# Designing a minibinder for a glyoxalase-like domain-containing protein

Target, a glyoxalase-like domain-containing protein: MHKSRLGDLVIDCQGGNIDDHAAFWAGALGRTVEEKPKSPRYRRLYGKEGEIGILLQLVEHAPRVHLDIEADNPDREVERLETLGATIVSKLDRWTVMQATSGHRFCVVHPQLPGFEDAATEWDT

Starting binder: MTFKEKLRAAIRFIMENGSGMTNDEKAQLIESIFNKLAEEYGDDEEQYYEAEDLLNMVLWYLVDNQ

Predicted starting complex, target first:
């Protein structure tokens, strides 16, 4: 048995200045940008309690949005998603990139956001 | 050498000498080297995040250019 849930909606930003991107999206969404970010490539946008997590990422590919699925056992979650028809694109310790049957790429990651245990769905597999 | 400098050297070596490896294999090897170097550098947060930035850039490059 394992648990998973939707974590972050990730906004993939092609080039430019990540702080400028964060200012735009924070303004557009009514969110606040994390203070003293540690990463040069990621910015978290904090929203109200219960809102989906939003993370900006600098990328080299064309702009898109992808979802992060959090799992306490990523390998089991990957297996579950494969039974639904997803395929593995790249499997790393820090994340697994998968492709949905719709063609969208998404990631399976370890829990990143608070509240995982209370919000996650428990799966039999 | 800094964490980032050691990681960059390893990446360069792998990219120059790994013609028989798939991008997934290269990415997995680079990640494992990062993890080992992270043990060596301990709690040095600044070096860790500078090296992690390079790591993530390269890992995404390899994923996108398969």
């Amino acid at each position: 048995m394992h648990k998973s849930r939707l974590g972050d909606l990730v906004i993939d930003c092609q080039g430019g200045n990540i702080d400028d991107h964060a200012a735009f999206w924070a303004g557009a969404l009514g969110r606040t940008v994390e203070e003293k970010p540690k990463s040069p490539r990621y910015r978290r946008l904090y929203g109200k309690e219960g809102e989906i997590g939003i993370l900006l990422q600098l990328v080299e590919h064309a702009p898109r949005v992808h979802l992060d699925i959090e799992a306490d056992n990523p390998d089991r979650e990957v297996e579950r998603l494969e039974t639904l028809g997803a395929t593995i694109v790249s499997k790393l310790d820090r994340w697994t990139v998968m492709q949905a049957t719709s063609g969208h790429r998404f990631c399976v990651v370890h829990p990143q956001l608070p509240g995982f245990e209370d919000a996650a769905t428990e799966w039999d597999t | 050498m800094t964490f980032k400098e050691k990681l960059r050297a390893a990446i360069r070596f792998i990219m120059e000498n790994g013609s028989g490896m798939t991008n997934d294999e290269k990415a997995q090897l680079i990640e494992s080297i990062f993890n080992k170097l992270a043990e060596e550098y301990g709690d040095d947060e600044e070096q860790y995040y500078e090296a992690e930035d390079l790591l993530n850039m390269v890992l995404w490059y390899l994923v996108d250019n398969q």

All structures and binding outcomes here are computed, not measured.

## Trial 1: E31Y/E52D

Is E31Y/E52D worth making? Both binder glutamates form salt bridges with target R94, and E31 also hydrogen-bonds to the backbone of target D93 and R94.

Probably not; binding is predicted to fall. The variant cannot be placed reliably on the target. Removing one carboxylate and shortening the other's reach may loosen the hold on R94's loop.

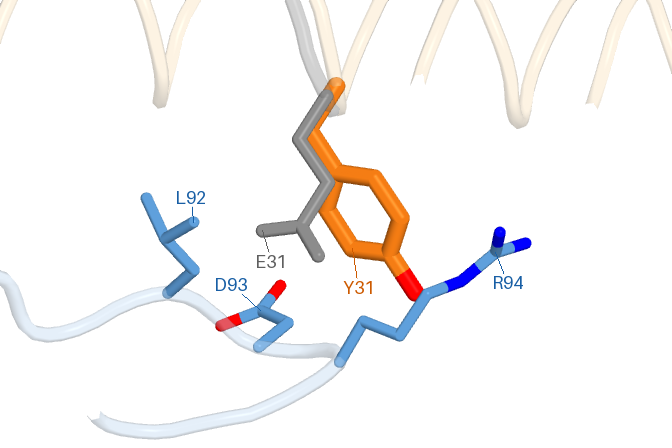
E31Y beside target L92, D93 and R94, with the old side chain gray, the new one orange and target residues blue. Each close-up shows one of several predicted models, with close polar atoms joined by dashes; the text counts only contacts that most of the models share.

## Trial 2: Q28L/E31L

What consequence does Q28L/E31L have? Binder Q28 hydrogen-bonds to the target backbone at K91, as E31 does at D93 and R94.

Predicted binding becomes weaker, and the binder's position is uncertain. Leucine side chains cannot hydrogen-bond, so they probably suit this exposed backbone poorly.

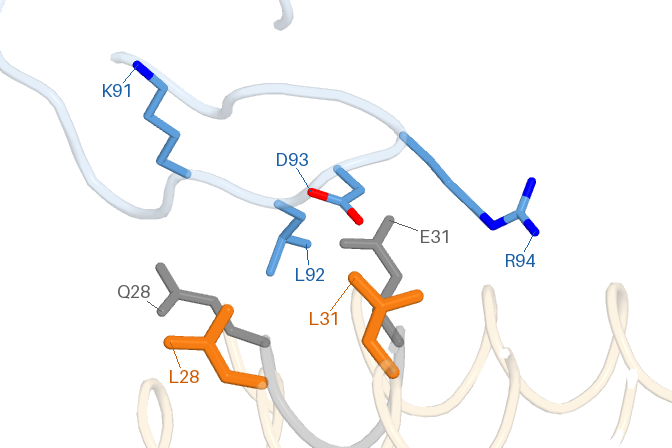
Q28L/E31L with target K91, L92, D93 and R94.

## Trial 3: N56V/W60S

Does N56V/W60S improve or worsen binding? Binder N56 rests on target W95, while W60 hydrogen-bonds to target Q57 and covers W95, V97 and C107.

Neither; the prediction looks neutral, and the starting design remains the incumbent, the best so far. V56 touches target R41 and W95, while S60 only grazes Q57. A gain at one position may offset a loss at the other.

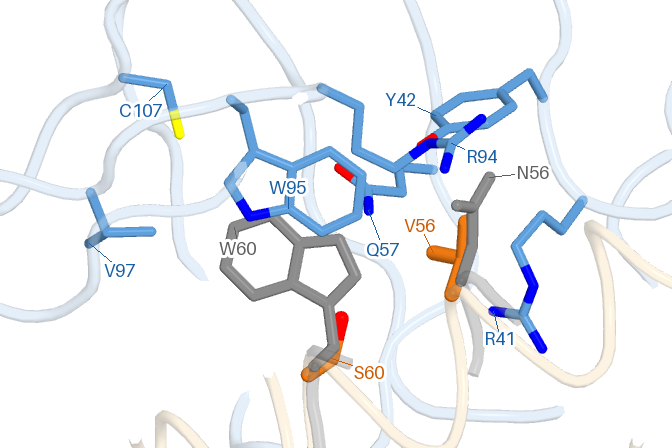
N56V/W60S with target R41, Q57, W95, V97 and C107.

## Trial 4: D24N/N56V

If the budget covers only improvements, does D24N/N56V qualify? Binder D24 hydrogen-bonds to target S90, and N56 touches target W95.

It qualifies; predicted binding rises greatly, making this the incumbent. N24 keeps the S90 bond and adds one to the backbone of target K91, while V56 nestles against target R41, Y42 and W95. Asparagine can donate hydrogen bonds where aspartate cannot, and valine suits aromatic neighbors, so either edit may contribute.

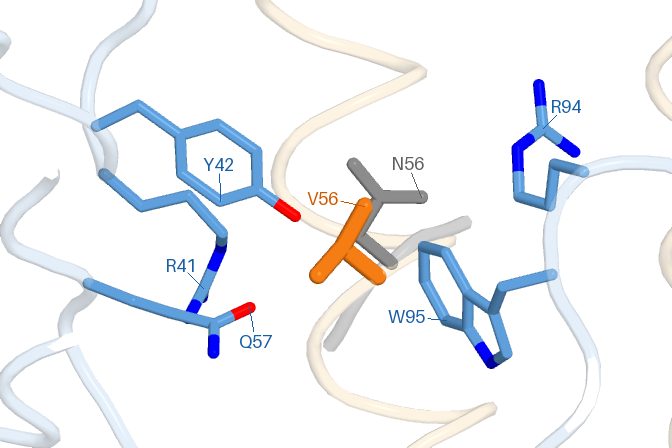
N56V among target R41, Y42 and W95.

## Trial 5: N24D/E31W

Does N24D/E31W hold the target more tightly? Binder N24 hydrogen-bonds to target S90 and K91, and E31 engages target L92 through R94.

Seemingly not; its modelled grip loosens sharply, and no dependable complex emerges. The edits remove a hydrogen-bond donor and a carboxylate, plausibly undoing the polar fit along this stretch.

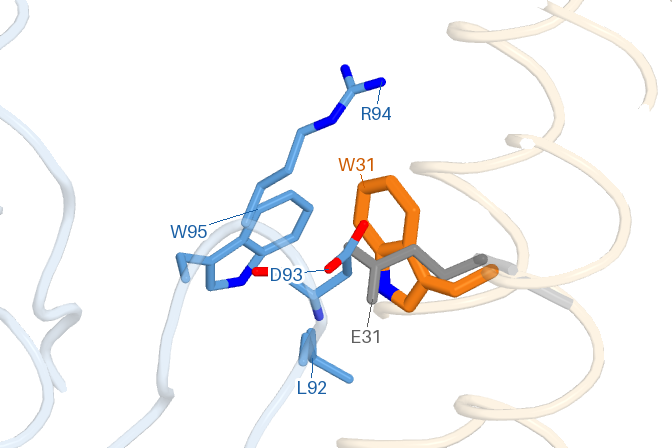
E31W with target L92, D93, R94 and W95.

## Trial 6: Y49S/D53Y

What happens to affinity with Y49S/D53Y? Binder Y49 lies against target K38 and S39, while D53 touches target P40 and forms a salt bridge with R41.

Predicted affinity falls steeply. S49 hydrogen-bonds to the backbone of target K38, and Y53 leans on target R41 and L58. These contacts apparently cannot replace the charge pair and the packing of Y49.

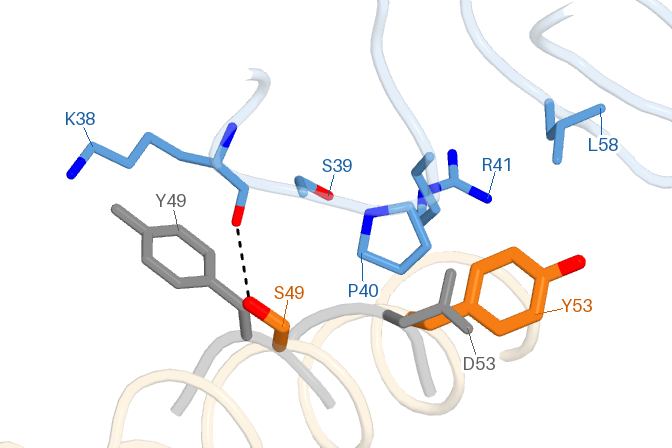
Y49S/D53Y with target K38, S39, P40, R41 and L58.

## Trial 7: L55F/L59A

Would L55F/L59A be worthwhile? Binder L55 only brushes target R94, and L59 sits against target L92 and W95.

Probably, yes. A gain in binding is predicted, and this becomes the incumbent. F55 lies against target R94, and A59 still reaches W95. The salt bridge to R94 passes from binder E31 to E52. The ring may give the arginine a broader surface, with alanine making room.

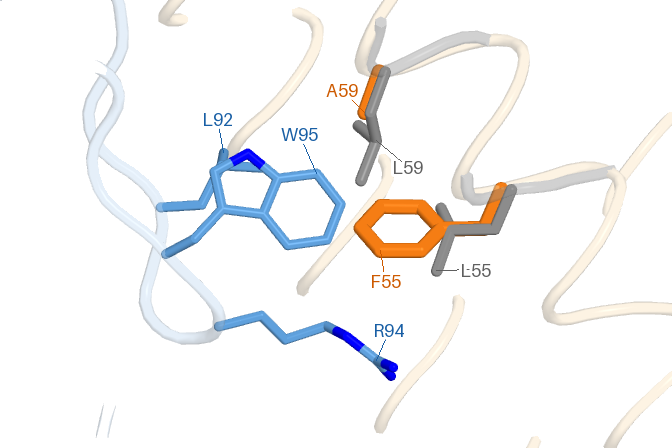
L55F/L59A with target L92, R94 and W95.

## Trial 8: Y48E/W60Y

How does Y48E/W60Y affect binding? Binder Y48 skims target R94, while W60 hydrogen-bonds to target Q57 and touches V97 and C107.

Computed binding becomes much weaker. E48 finds no lasting partner, and Y60 shifts onto target Q57 and V59 without the hydrogen bond. Losing tryptophan's fit may matter, though serine was tolerated there alongside N56V, and Y48E may share the cost.

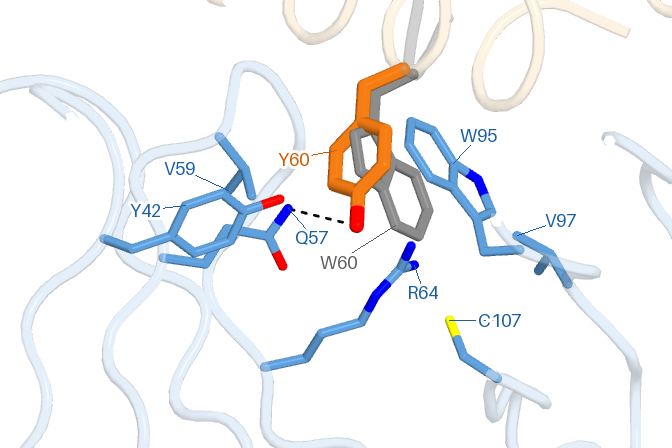
W60Y with target Q57, V59, V97 and C107.

## Trial 9: D53Y/F55A

Does D53Y/F55A help or hinder binding? Binder D53 pairs with target R41, and F55 supports target R94.

It is predicted to hinder it greatly. No trustworthy arrangement is found, perhaps because one arginine loses its countercharge while the other loses its aromatic support.

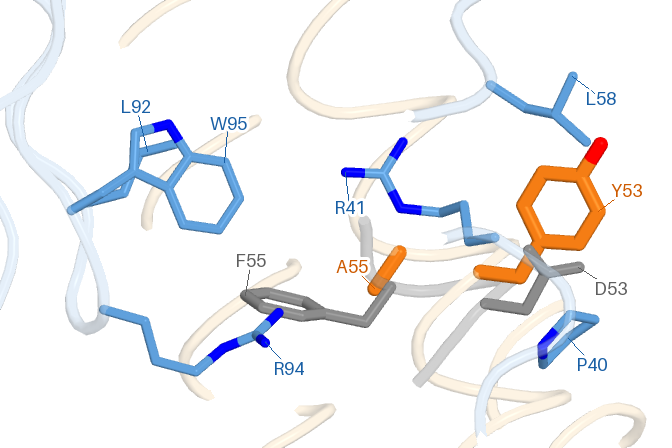
D53Y/F55A with target P40, R41, R94 and W95.

## Trial 10: E31Q/Y48I/D64N/Q66M

Does E31Q/Y48I/D64N/Q66M qualify as an improvement? Binder E31 bonds to the backbone of target D93 and R94, and Y48 grazes R94. Binder D64 forms salt bridges with target R64 and R105, and Q66 bonds to the backbone of target V89.

It doesn't; predicted binding drops sharply. Q31 bonds to target D93 but no longer R94, I48 makes no stable contact, N64 trades the salt bridges for a backbone hydrogen bond with target R64, and M66 hardly reaches target R105. The combined polar losses probably outweigh the gains.

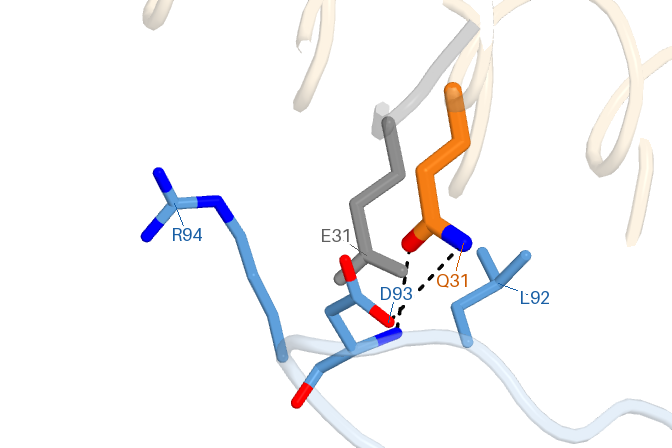
E31Q with target L92, D93 and R94.

## Trial 11: E52W/F55Y

Does E52W/F55Y tighten the grip? Binder E52 and F55 both touch target R94, with E52 also forming a salt bridge.

Seemingly not; a far looser hold is predicted, with no reliable bound structure. Lost charge and added bulk around R94 could both be responsible.

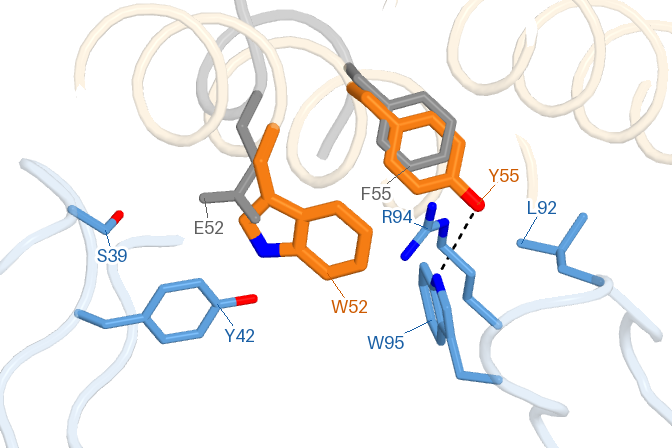
E52W/F55Y with target Y42, R94 and W95.

## Trial 12: F3L/A27G/N35D/Q47E

Where does affinity go with F3L/A27G/N35D/Q47E? Binder A27 lightly touches target L92, and the other three have no consistent target contact.

Predicted affinity rises, and all four edits enter the incumbent. D35 forms a salt bridge with target R94, despite lying near the like-charged target D93. Binder E31 regains its bridge to R94 as E52 loses its own, and binder F34 also meets R94. L3, G27 and E47 add no contacts, which points toward D35, although its effect is not isolated.

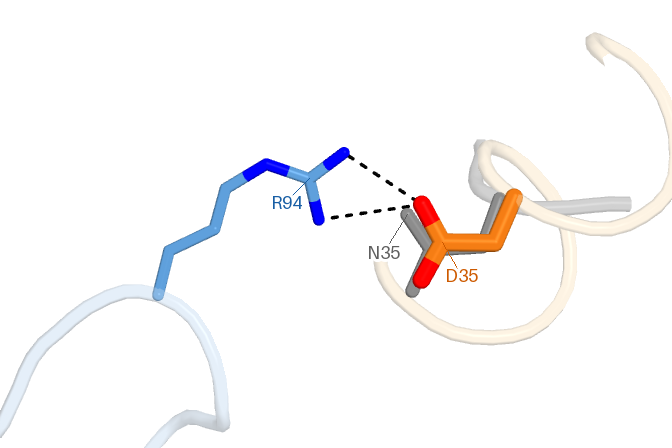
N35D with target R94.

## Trial 13: D35Y/Y49Q/V56I/Q66F

Is D35Y/Y49Q/V56I/Q66F worth a try? Binder D35 pairs with target R94, Y49 touches target K38 and S39, V56 meets target R41, Y42 and W95, and Q66 bonds to target V89.

Probably not; a large loss of binding is predicted. Y35 scarcely meets target R94, Q49 keeps only K38, I56 exchanges R41 for R94, and F66 has no steady partner. Binder E31 also loses its salt bridge, so weaker charge pairing around R94 is one plausible cause.

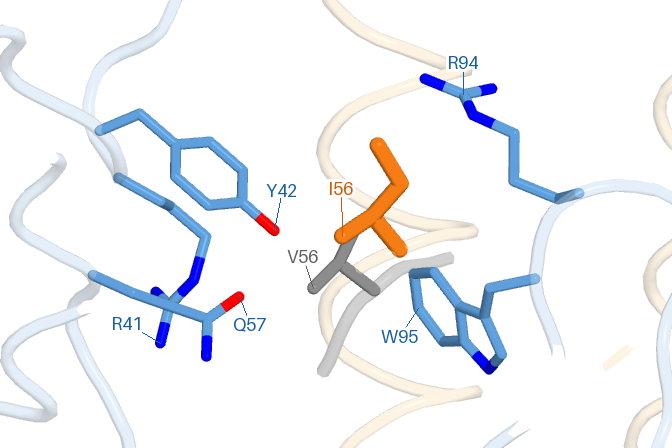
V56I with target R41, Y42, R94 and W95.

## Trial 14: E31M/F55Q

What does E31M/F55Q do to binding? Binder E31 holds target R94 by both backbone and side chain, and F55 lies against target R94 and W95.

Binding is expected to become much weaker, and the complex cannot be modelled with confidence. Methionine lacks the carboxylate and glutamine the ring, which likely deprives this loop of polar and nonpolar partners together.

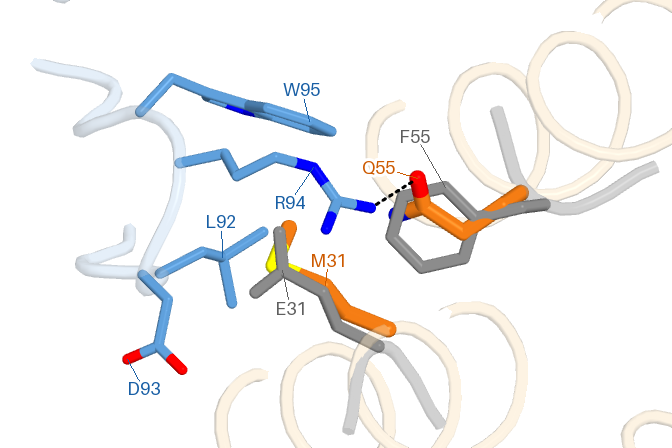
E31M/F55Q with target L92, D93, R94 and W95.

## Trial 15: D35Q/Y49D

Is binding better or worse with D35Q/Y49D? Binder D35 pairs with target R94, and Y49 covers target K38 and S39.

Far worse, by prediction. Q35 loses steady contact, D49 just brushes K38, and binder E31's salt bridge to R94 disappears. An acid near the lysine apparently does not make up for the lost packing and charge pairs.

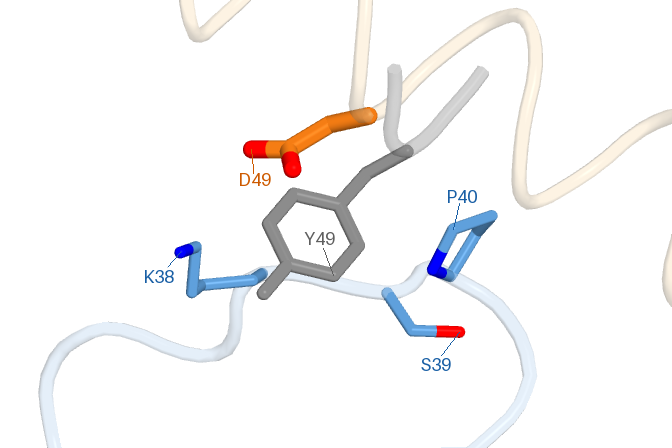
Y49D with target K38, S39 and P40.

## Trial 16: N24A/G27Y/F55E/M57Q

Does N24A/G27Y/F55E/M57Q earn a place on a tight budget? Binder N24 bonds to target S90 and K91, and F55 touches target R94 and W95. Binder G27 skims target L92, as M57 does target R41 and E60.

It doesn't; computed binding goes far down. No convincing placement emerges, so contacts cannot show which edit matters most.

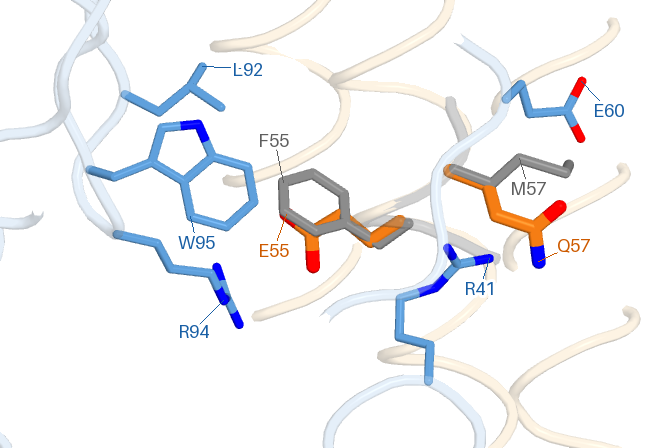
F55E/M57Q, overlaid on the earlier design's pose, with target R41, E60, R94 and W95.

## Trial 17: D53Q/M57K

How does affinity respond to D53Q/M57K? Binder D53 forms a salt bridge and a backbone hydrogen bond with target R41, which M57 only grazes.

Predicted affinity falls sharply. Q53 retains only contact with target P40, and K57 finds no stable partner. Removing an acid and adding a positive charge near R41 probably spoils the electrostatic match.

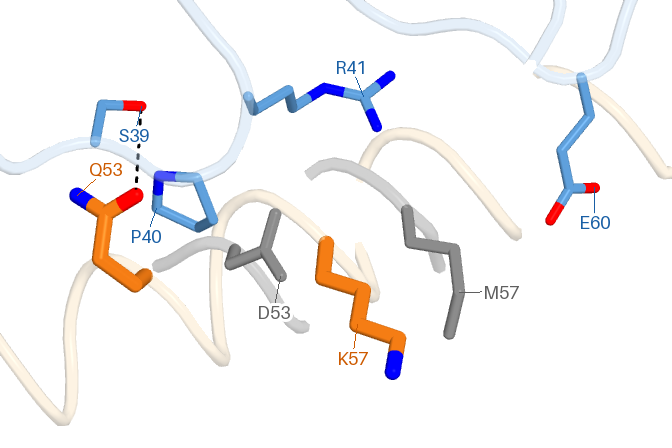
D53Q/M57K with target S39, P40, R41 and E60.

## What does this target want from a binder?

The best design comes from trial 12. It carries F3L/D24N/A27G/N35D/Q47E/L55F/N56V/L59A and is predicted to bind far better than the start.

Final binder: MTLKEKLRAAIRFIMENGSGMTNNEKGQLIESIFDKLAEEYGDDEEEYYEAEDLFVMVAWYLVDNQ

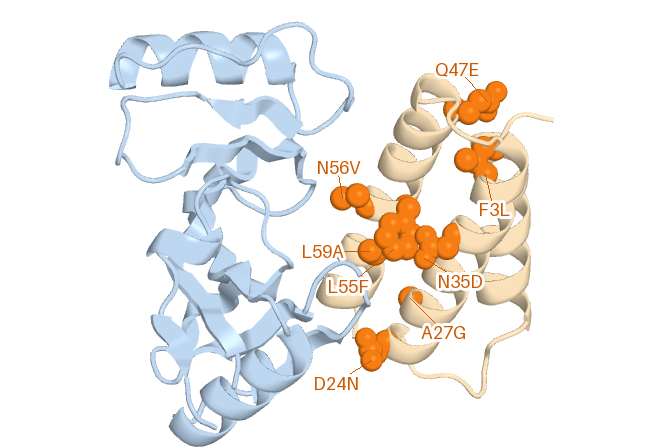
The final complex, with the target pale blue, the binder pale orange and side chains that differ from the start as orange spheres.

Because edits always came in groups, preferences at single positions are inferences. On the binder's second helix, the predictions favor amides at 24 and 28 to hydrogen-bond around target S90 and K91, and acids at 31 and 35 to pair with target R94.

On the third helix, they favor phenylalanine at 55, valine at 56 and alanine at 59, forming a nonpolar surface around target W95. They also favor keeping tyrosine at 49 against target K38 and S39, and aspartate at 53 opposite target R41. Tryptophan at 60 fits target Q57, V97 and C107, though the evidence that it is needed is mixed.

The predictions argue against replacing binder E31, D35, Y49, D53 or F55, and especially against trading the acids that face target arginines for bulky or neutral side chains.